The target was a SpoU-type tRNA/rRNA methyltransferase domain-containing protein from the Parcubacteria group.

Target sequence: MLPGIKTGTPLICMSDIVVILHNIRSAHNVGSMFRTADAAGVRKIYLAGITPAPVDRLGRVREPFAKVALGAEGYVEWEKVCAAGPLLAALKRDHYKIFAVEQAKRAVPYYAASLGRRRGRAALVLGNEVRGLPAPVLRRADRILEIPMYGRKESLNVAVAFGIVLYHLRCAGIVHGTRAQKRS

Starting design, a 90-residue minibinder: MSERVREAFRALARAEGEEARREARRLAELLREEGPRYFPENTDYLVEILERFAAGEPVVLDWVENLADNYKEMPDGDLLDDLYHFFRRR

Predicted complex (target, then binder):
């Protein structure tokens, strides 16, 4: 048992990360991201716009989602929202730093992002597989993170990009911040 | 929402056959102009859905369902629900 905590969970591993899946087209990608989010200890997933929920209107689990989520939707809290804008505004008021994952002029490499050791509250925003994130959503981001591409492909599958950035944020928050921070 | 956009949603919901394809194209055009005011983050997806239908291409009903559900509590959200039922019948 860690000092000062009655549970078995270390305090620094409980950094608060929420995820906004913004207009994701594929139930398969959403299911993959649910499983990854559970593994990384994401507190909540927000499903915006056309993003499919784990269940349809009749409460039946969507097959493409189920095949890859493997029940993760029962462990990670999720909620449907019509738009990200108001949600991101509310999260900013609650001291969440907003990270968008996108190739954009103002993007910085994902590995330059940090939550600090003890007070990480992050909202991670992923966008449409084809269109990415719209300007209104990008304007609300505190940081736009890109994954450098060293080969001939110009992008990654959204669920793969999600895993890379999510685990960086999770693990960087655990590593003590003797690292110099450059903030704009 | 402007009355001309509301009327275009309703016109599509009532339409059949080739008339429905024409009404879908008209609504897509109106949404290109006015859509960002009402659906600042989702206009492009609505337009894509409508244009696929007008072109005789399959519509992904799950997208329409999710969008309608997400807007159910918003002003004019019933128009998106009507659109879902329009596509479901087809």

Every structure and binding outcome described here is a prediction drawn from a modelled interface, and none was measured.

The first step was E48N, in the binder's third helix, where the glutamate formed a salt bridge with target R131. With the starting design as the point of comparison, the predicted binding outcome was a loss. The asparagine kept no steady contact with the target. Being shorter and uncharged, it probably could neither reach the arginine as well nor offset its positive charge. The starting design remained the current lead.

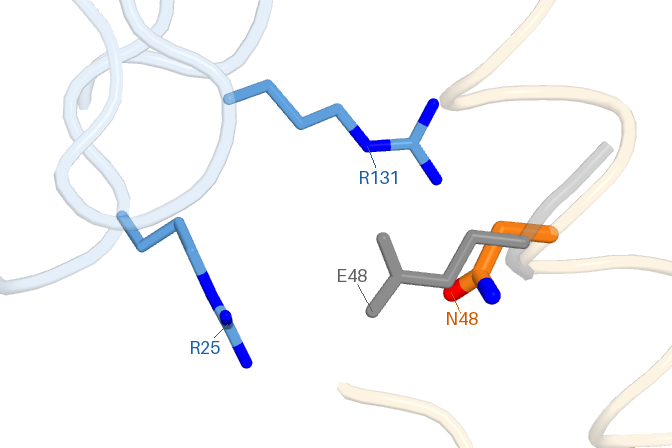
Binder edit E48N near target R25 and R131, with the old side chain in gray, the new one in orange and the target's residues in blue. The close-ups each come from a single predicted structure, whose polar contacts are dashed; the discussion ignores those that don't recur across predictions.

The second step, E41H, fell in the loop before the third helix. Binder E41 hydrogen-bonded to target H22 and to the backbone of A84 and G85, lay against H22, A83, A84 and V137, and made a backbone hydrogen bond with N23. Applied to the current lead, the edit was predicted to disfavor binding strongly, and it was discarded. The complex could no longer be modelled with confidence, so the histidine's contacts were unknown. A carboxylate is well suited to accepting hydrogen bonds from neighboring backbone amides, and a bulkier, largely neutral ring probably could not take over that role.

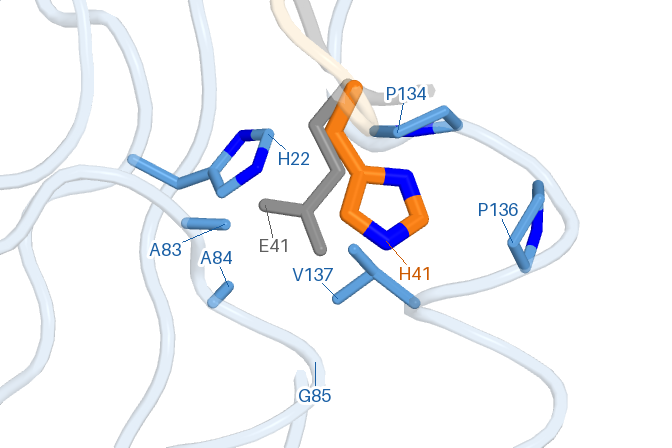
Binder edit E41H, shown with target H22, A83, A84, G85 and V137.

E41A came next, cutting the same glutamate back to a methyl group in its site between target H22 and the A83 to G85 stretch. For this edit, computed binding to the target was far lower, and the glutamate stayed. Again no reliable binding pose emerged. Since a small side chain fared as poorly as a ring, crowding alone was an unlikely explanation, and the missing carboxylate was the more plausible common cause.

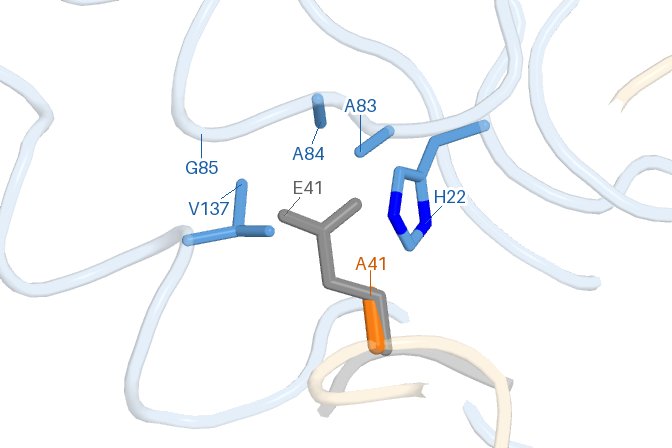
Binder edit E41A, shown with target H22, A83, A84, G85 and V137.

The fourth step was Y45R, in the binder's third helix, where the tyrosine rested against target N23, I50, N128 and R131. Relative to the current lead, the predicted outcome was a large loss, and the edit was dropped. The model could not place this binder on the target with any certainty. Arginine would have replaced a flat aromatic surface with a flexible chain and brought a positive charge close to target R131, and either change may have contributed.

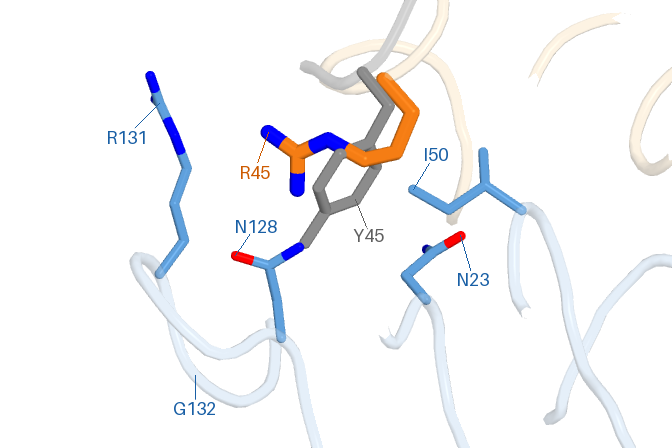
Binder edit Y45R, shown with target N23, I50, N128 and R131.

E41G then removed the side chain that bonded to target H22 and the backbone of A84 and G85 altogether. The edit was predicted to disfavor binding, though less severely than histidine or alanine had, and it was not kept. The glycine only grazed target H22, N23 and P134, and the glutamate's hydrogen bonds were gone. This agreed with the inference that the carboxylate anchored the loop, although the contacts did not explain why glycine cost less.

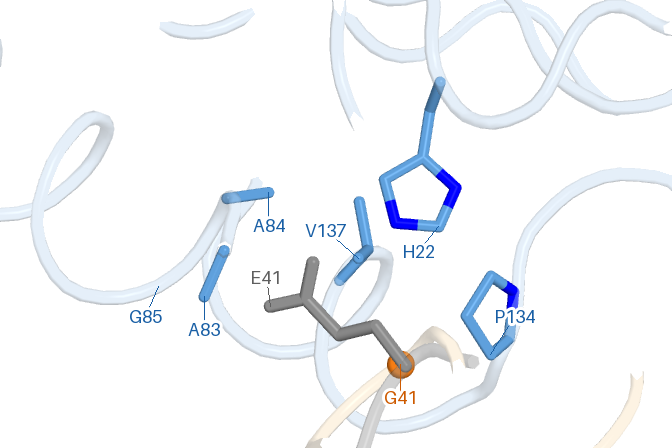
Binder edit E41G, shown with target H22, A83, A84, G85, P134 and V137.

The sixth step, W63Y, moved to the binder's fourth helix, where the tryptophan lay against target R25 and I50. Predicted binding held about steady, and the current lead was unchanged. The tyrosine met the same target residues. Either aromatic ring can cover an isoleucine and lie alongside an arginine, so the extra area of tryptophan appeared to be dispensable here.

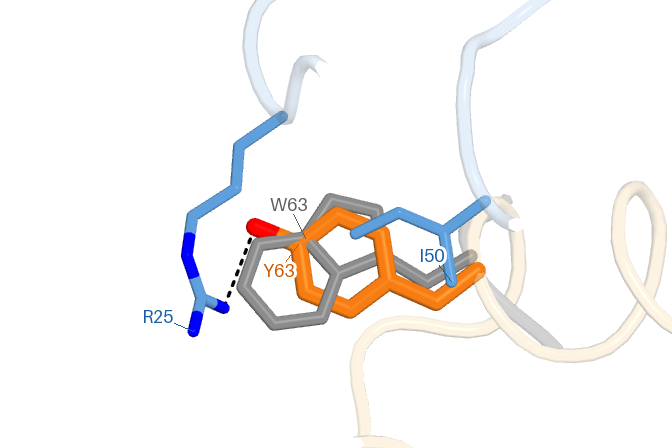
Binder edit W63Y, shown with target R25 and I50.

N42K changed the loop residue beside binder E41, an asparagine that hydrogen-bonded to target N23. Set against the current lead, the modelled binding outcome was a large loss, and the asparagine was retained. No dependable arrangement of the complex was obtained. A short amide can both donate and accept hydrogen bonds at close range, whereas lysine is long, charged and only a donor, so it may have fitted poorly in this part of the interface.

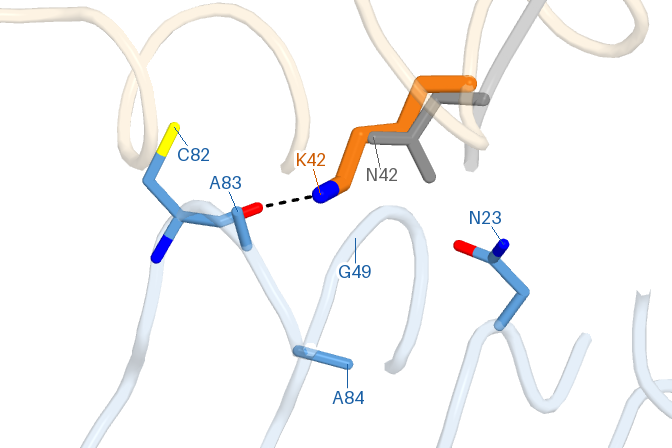
Binder edit N42K, shown with target N23, G49, C82, A83 and A84.

The eighth step was V60Q, in the loop leading into the binder's fourth helix, where the valine had no steady contact with the target. Applied to the current lead, the edit was predicted to favor binding, and the V60Q design became the new lead. The glutamine made no lasting contact with the target either, and the salt bridge between binder D62 and target R62 disappeared. The contacts therefore did not account for the gain. Replacing a branched nonpolar residue with a flexible polar one might have altered how the loop positioned the helix, but that was conjecture.

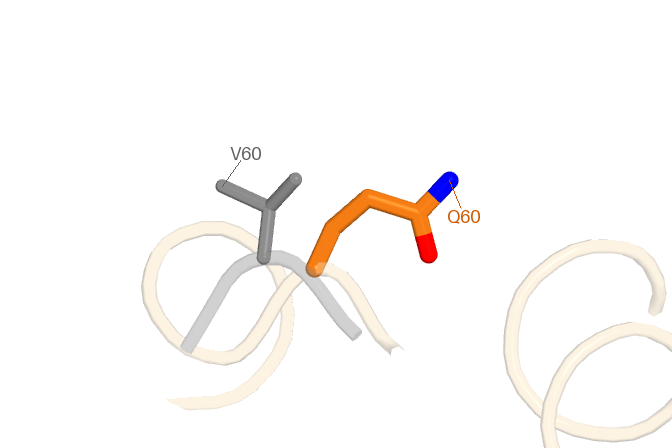
Binder edit V60Q, with no target residue close enough to be drawn.

M74I was made in the loop after the binder's fourth helix, where the methionine touched target C82. Computed binding was essentially level with that of the current lead, and the edit was not carried forward. Isoleucine preserved the contact with C82. The cysteine seemed to accept a nonpolar neighbor whether it was linear or branched.

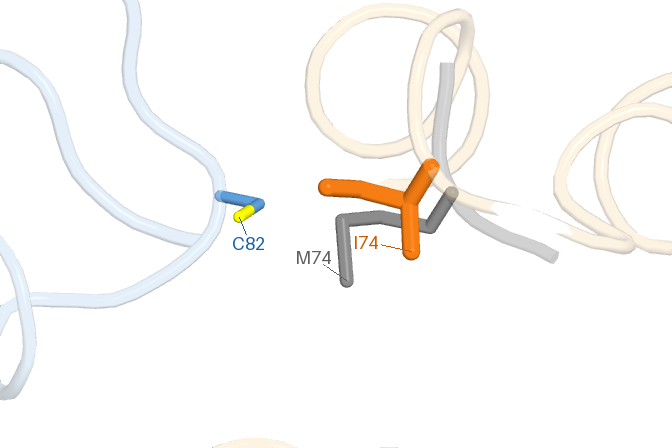
Binder edit M74I, shown with target C82.

The tenth step, E65Q, concerned a glutamate in the binder's fourth helix that lay along target R57 and hydrogen-bonded to its backbone. Compared with the current lead, the predicted outcome was a wash, so the glutamate remained. Glutamine reproduced both interactions, while binder D69 ceased to pack against R57. Side-chain length and hydrogen bonding, which the two residues share, probably mattered more at this position than charge.

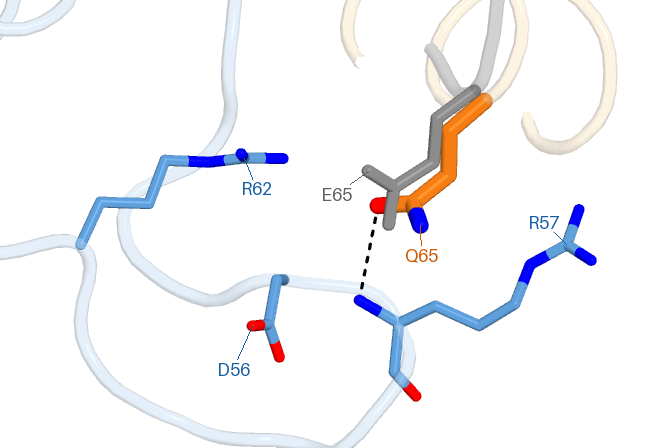
Binder edit E65Q, shown with target D56, R57 and R62.

Y45W enlarged the binder's aromatic ring that sat against target N23, I50, N128 and R131. The edit was predicted to disfavor binding heavily, and it was rejected. Tryptophan touched the same target residues, but the surrounding polar contacts changed. Binder E41 and N42 lost their hydrogen bonds with target N23, and binder D44 lost its salt bridge with R131, while N42 gained a bond to the backbone of target C82. The larger ring may have pushed its neighbors out of register. Taken with Y45R, this suggested that the site needed the particular size and shape of tyrosine.

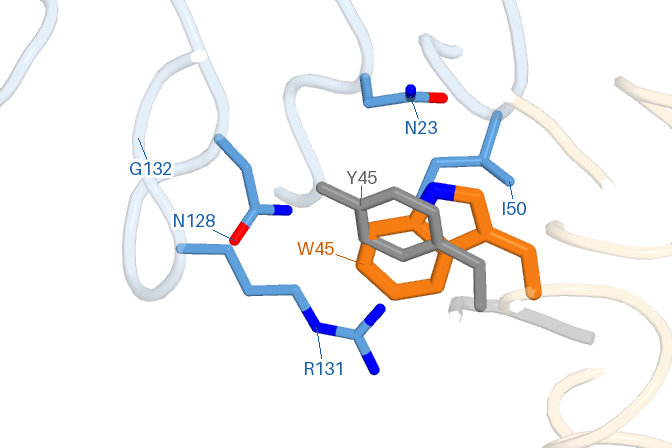
Binder edit Y45W, shown with target N23, I50, N128 and R131.

The twelfth step was L67F, in the binder's fourth helix, where the leucine was in contact with target G49 and I50. Predicted binding was little changed, and the current lead stood. Phenylalanine covered the same patch. Binder N42 gained a hydrogen bond to the backbone of target C82, and binder E41 lost its backbone hydrogen bond with target N23. The patch apparently had room for a larger nonpolar group but offered no net reward for it.

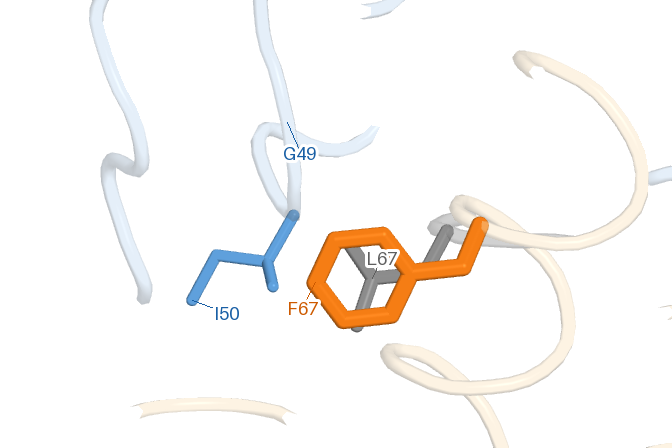
Binder edit L67F, shown with target G49 and I50.

N70S lay about a turn further along that helix. In the current lead, the asparagine hydrogen-bonded to the backbone of target G49 and V81 and pressed against K80, V81 and C82. The predicted binding outcome was a gain, and the design carrying V60Q/N70S became the current lead. Serine retained only the contact with C82, and binder D69 lost its salt bridge with target K80. Elsewhere, binder Y45 gained a hydrogen bond to target N128, and binder N42 gained one to the backbone of C82. The smaller side chain may have let the binder settle more favorably at these other positions. The N42 bond was unlikely to be the whole explanation, since it had also appeared with Y45W and L67F.

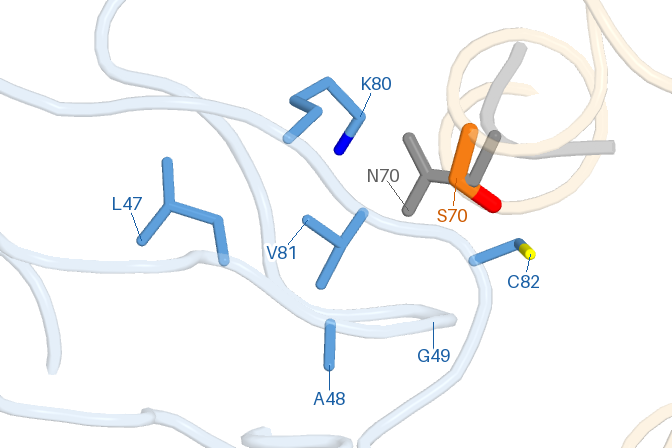
Binder edit N70S, shown with target G49, K80, V81 and C82.

The fourteenth step, H85W, was in the binder's fifth helix, where the histidine only brushed target R57. Applied to the current lead, the edit was predicted to be roughly binding-neutral, and it was set aside. Tryptophan made equally marginal contact with R57. Although an indole can stack well against an arginine, this position was probably too peripheral for that to occur.

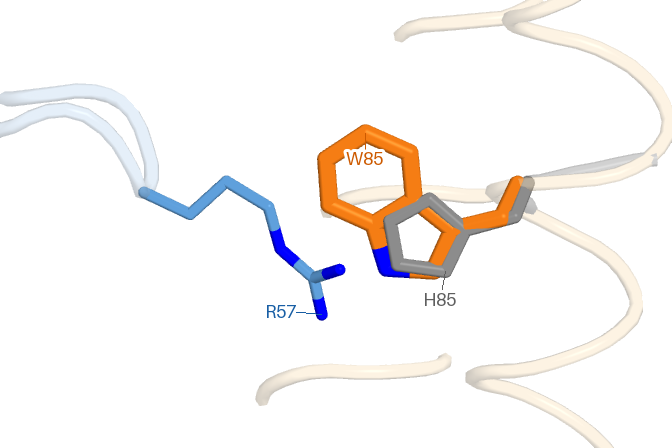
Binder edit H85W, shown with target R57.

N66E returned to the binder's fourth helix. The asparagine lay against target I50, T51 and P52 and hydrogen-bonded to R62 and to the backbone of I50. Computed binding stayed about the same, and the current lead was kept. Glutamate maintained the packing, exchanged the bond to the I50 backbone for one to the backbone of target A53, and formed salt bridges with target R62 and K80. The new charge pairs may have done no more than repay the lost bond and the cost of drawing a carboxylate away from water.

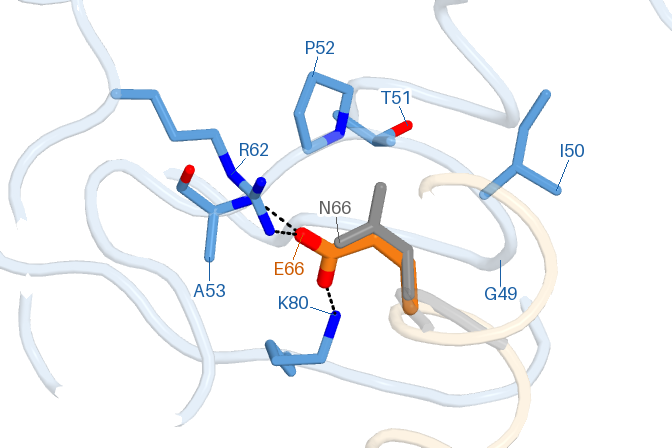
Binder edit N66E, shown with target I50, T51, P52, A53, R62 and K80.

The best design overall carried V60Q/N70S. It was predicted to bind far better than the starting design, and its interface was modelled with confidence.

Final design: MSERVREAFRALARAEGEEARREARRLAELLREEGPRYFPENTDYLVEILERFAAGEPVQLDWVENLADSYKEMPDGDLLDDLYHFFRRR

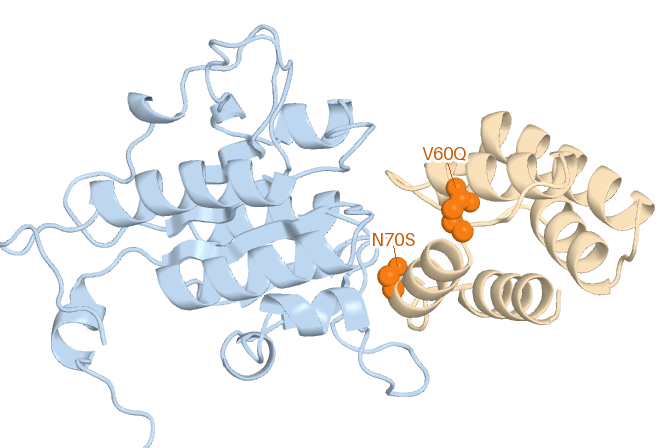
The whole final complex, with the target in pale blue, the binder in pale orange and the side chains that differ from the start as orange spheres.

The predictions favored, above all, a binder that preserved the loop and third helix facing target H22, N23 and R131. That meant glutamate at binder position 41 to engage target H22 and the backbone of A84 and G85, asparagine at 42 to bond with target N23, and tyrosine at 45 to fit among target N23, I50, N128 and R131. Acidic residues at binder positions 44 and 48 paired with target R131, although only 48 was tested directly. The changes to avoid were removing the carboxylate at 41 or 48, placing a long basic side chain at 42 or 45, and enlarging the ring at 45.

The rest of the modelled interface was more permissive. It accepted either aromatic residue tried at binder position 63, nonpolar residues at 67 and 74 over target I50 and C82 respectively, and an amide or an acid at 65 and 66. Binder D69, D81 and Y84 met target R57, and binder Y71 met target C82, but these positions were not varied. Extra bulk at 67 or 85 and extra salt bridges at 66 brought no predicted benefit. The predictions instead favored a small serine at binder position 70, beside target C82, and glutamine at 60, away from direct contact with the target.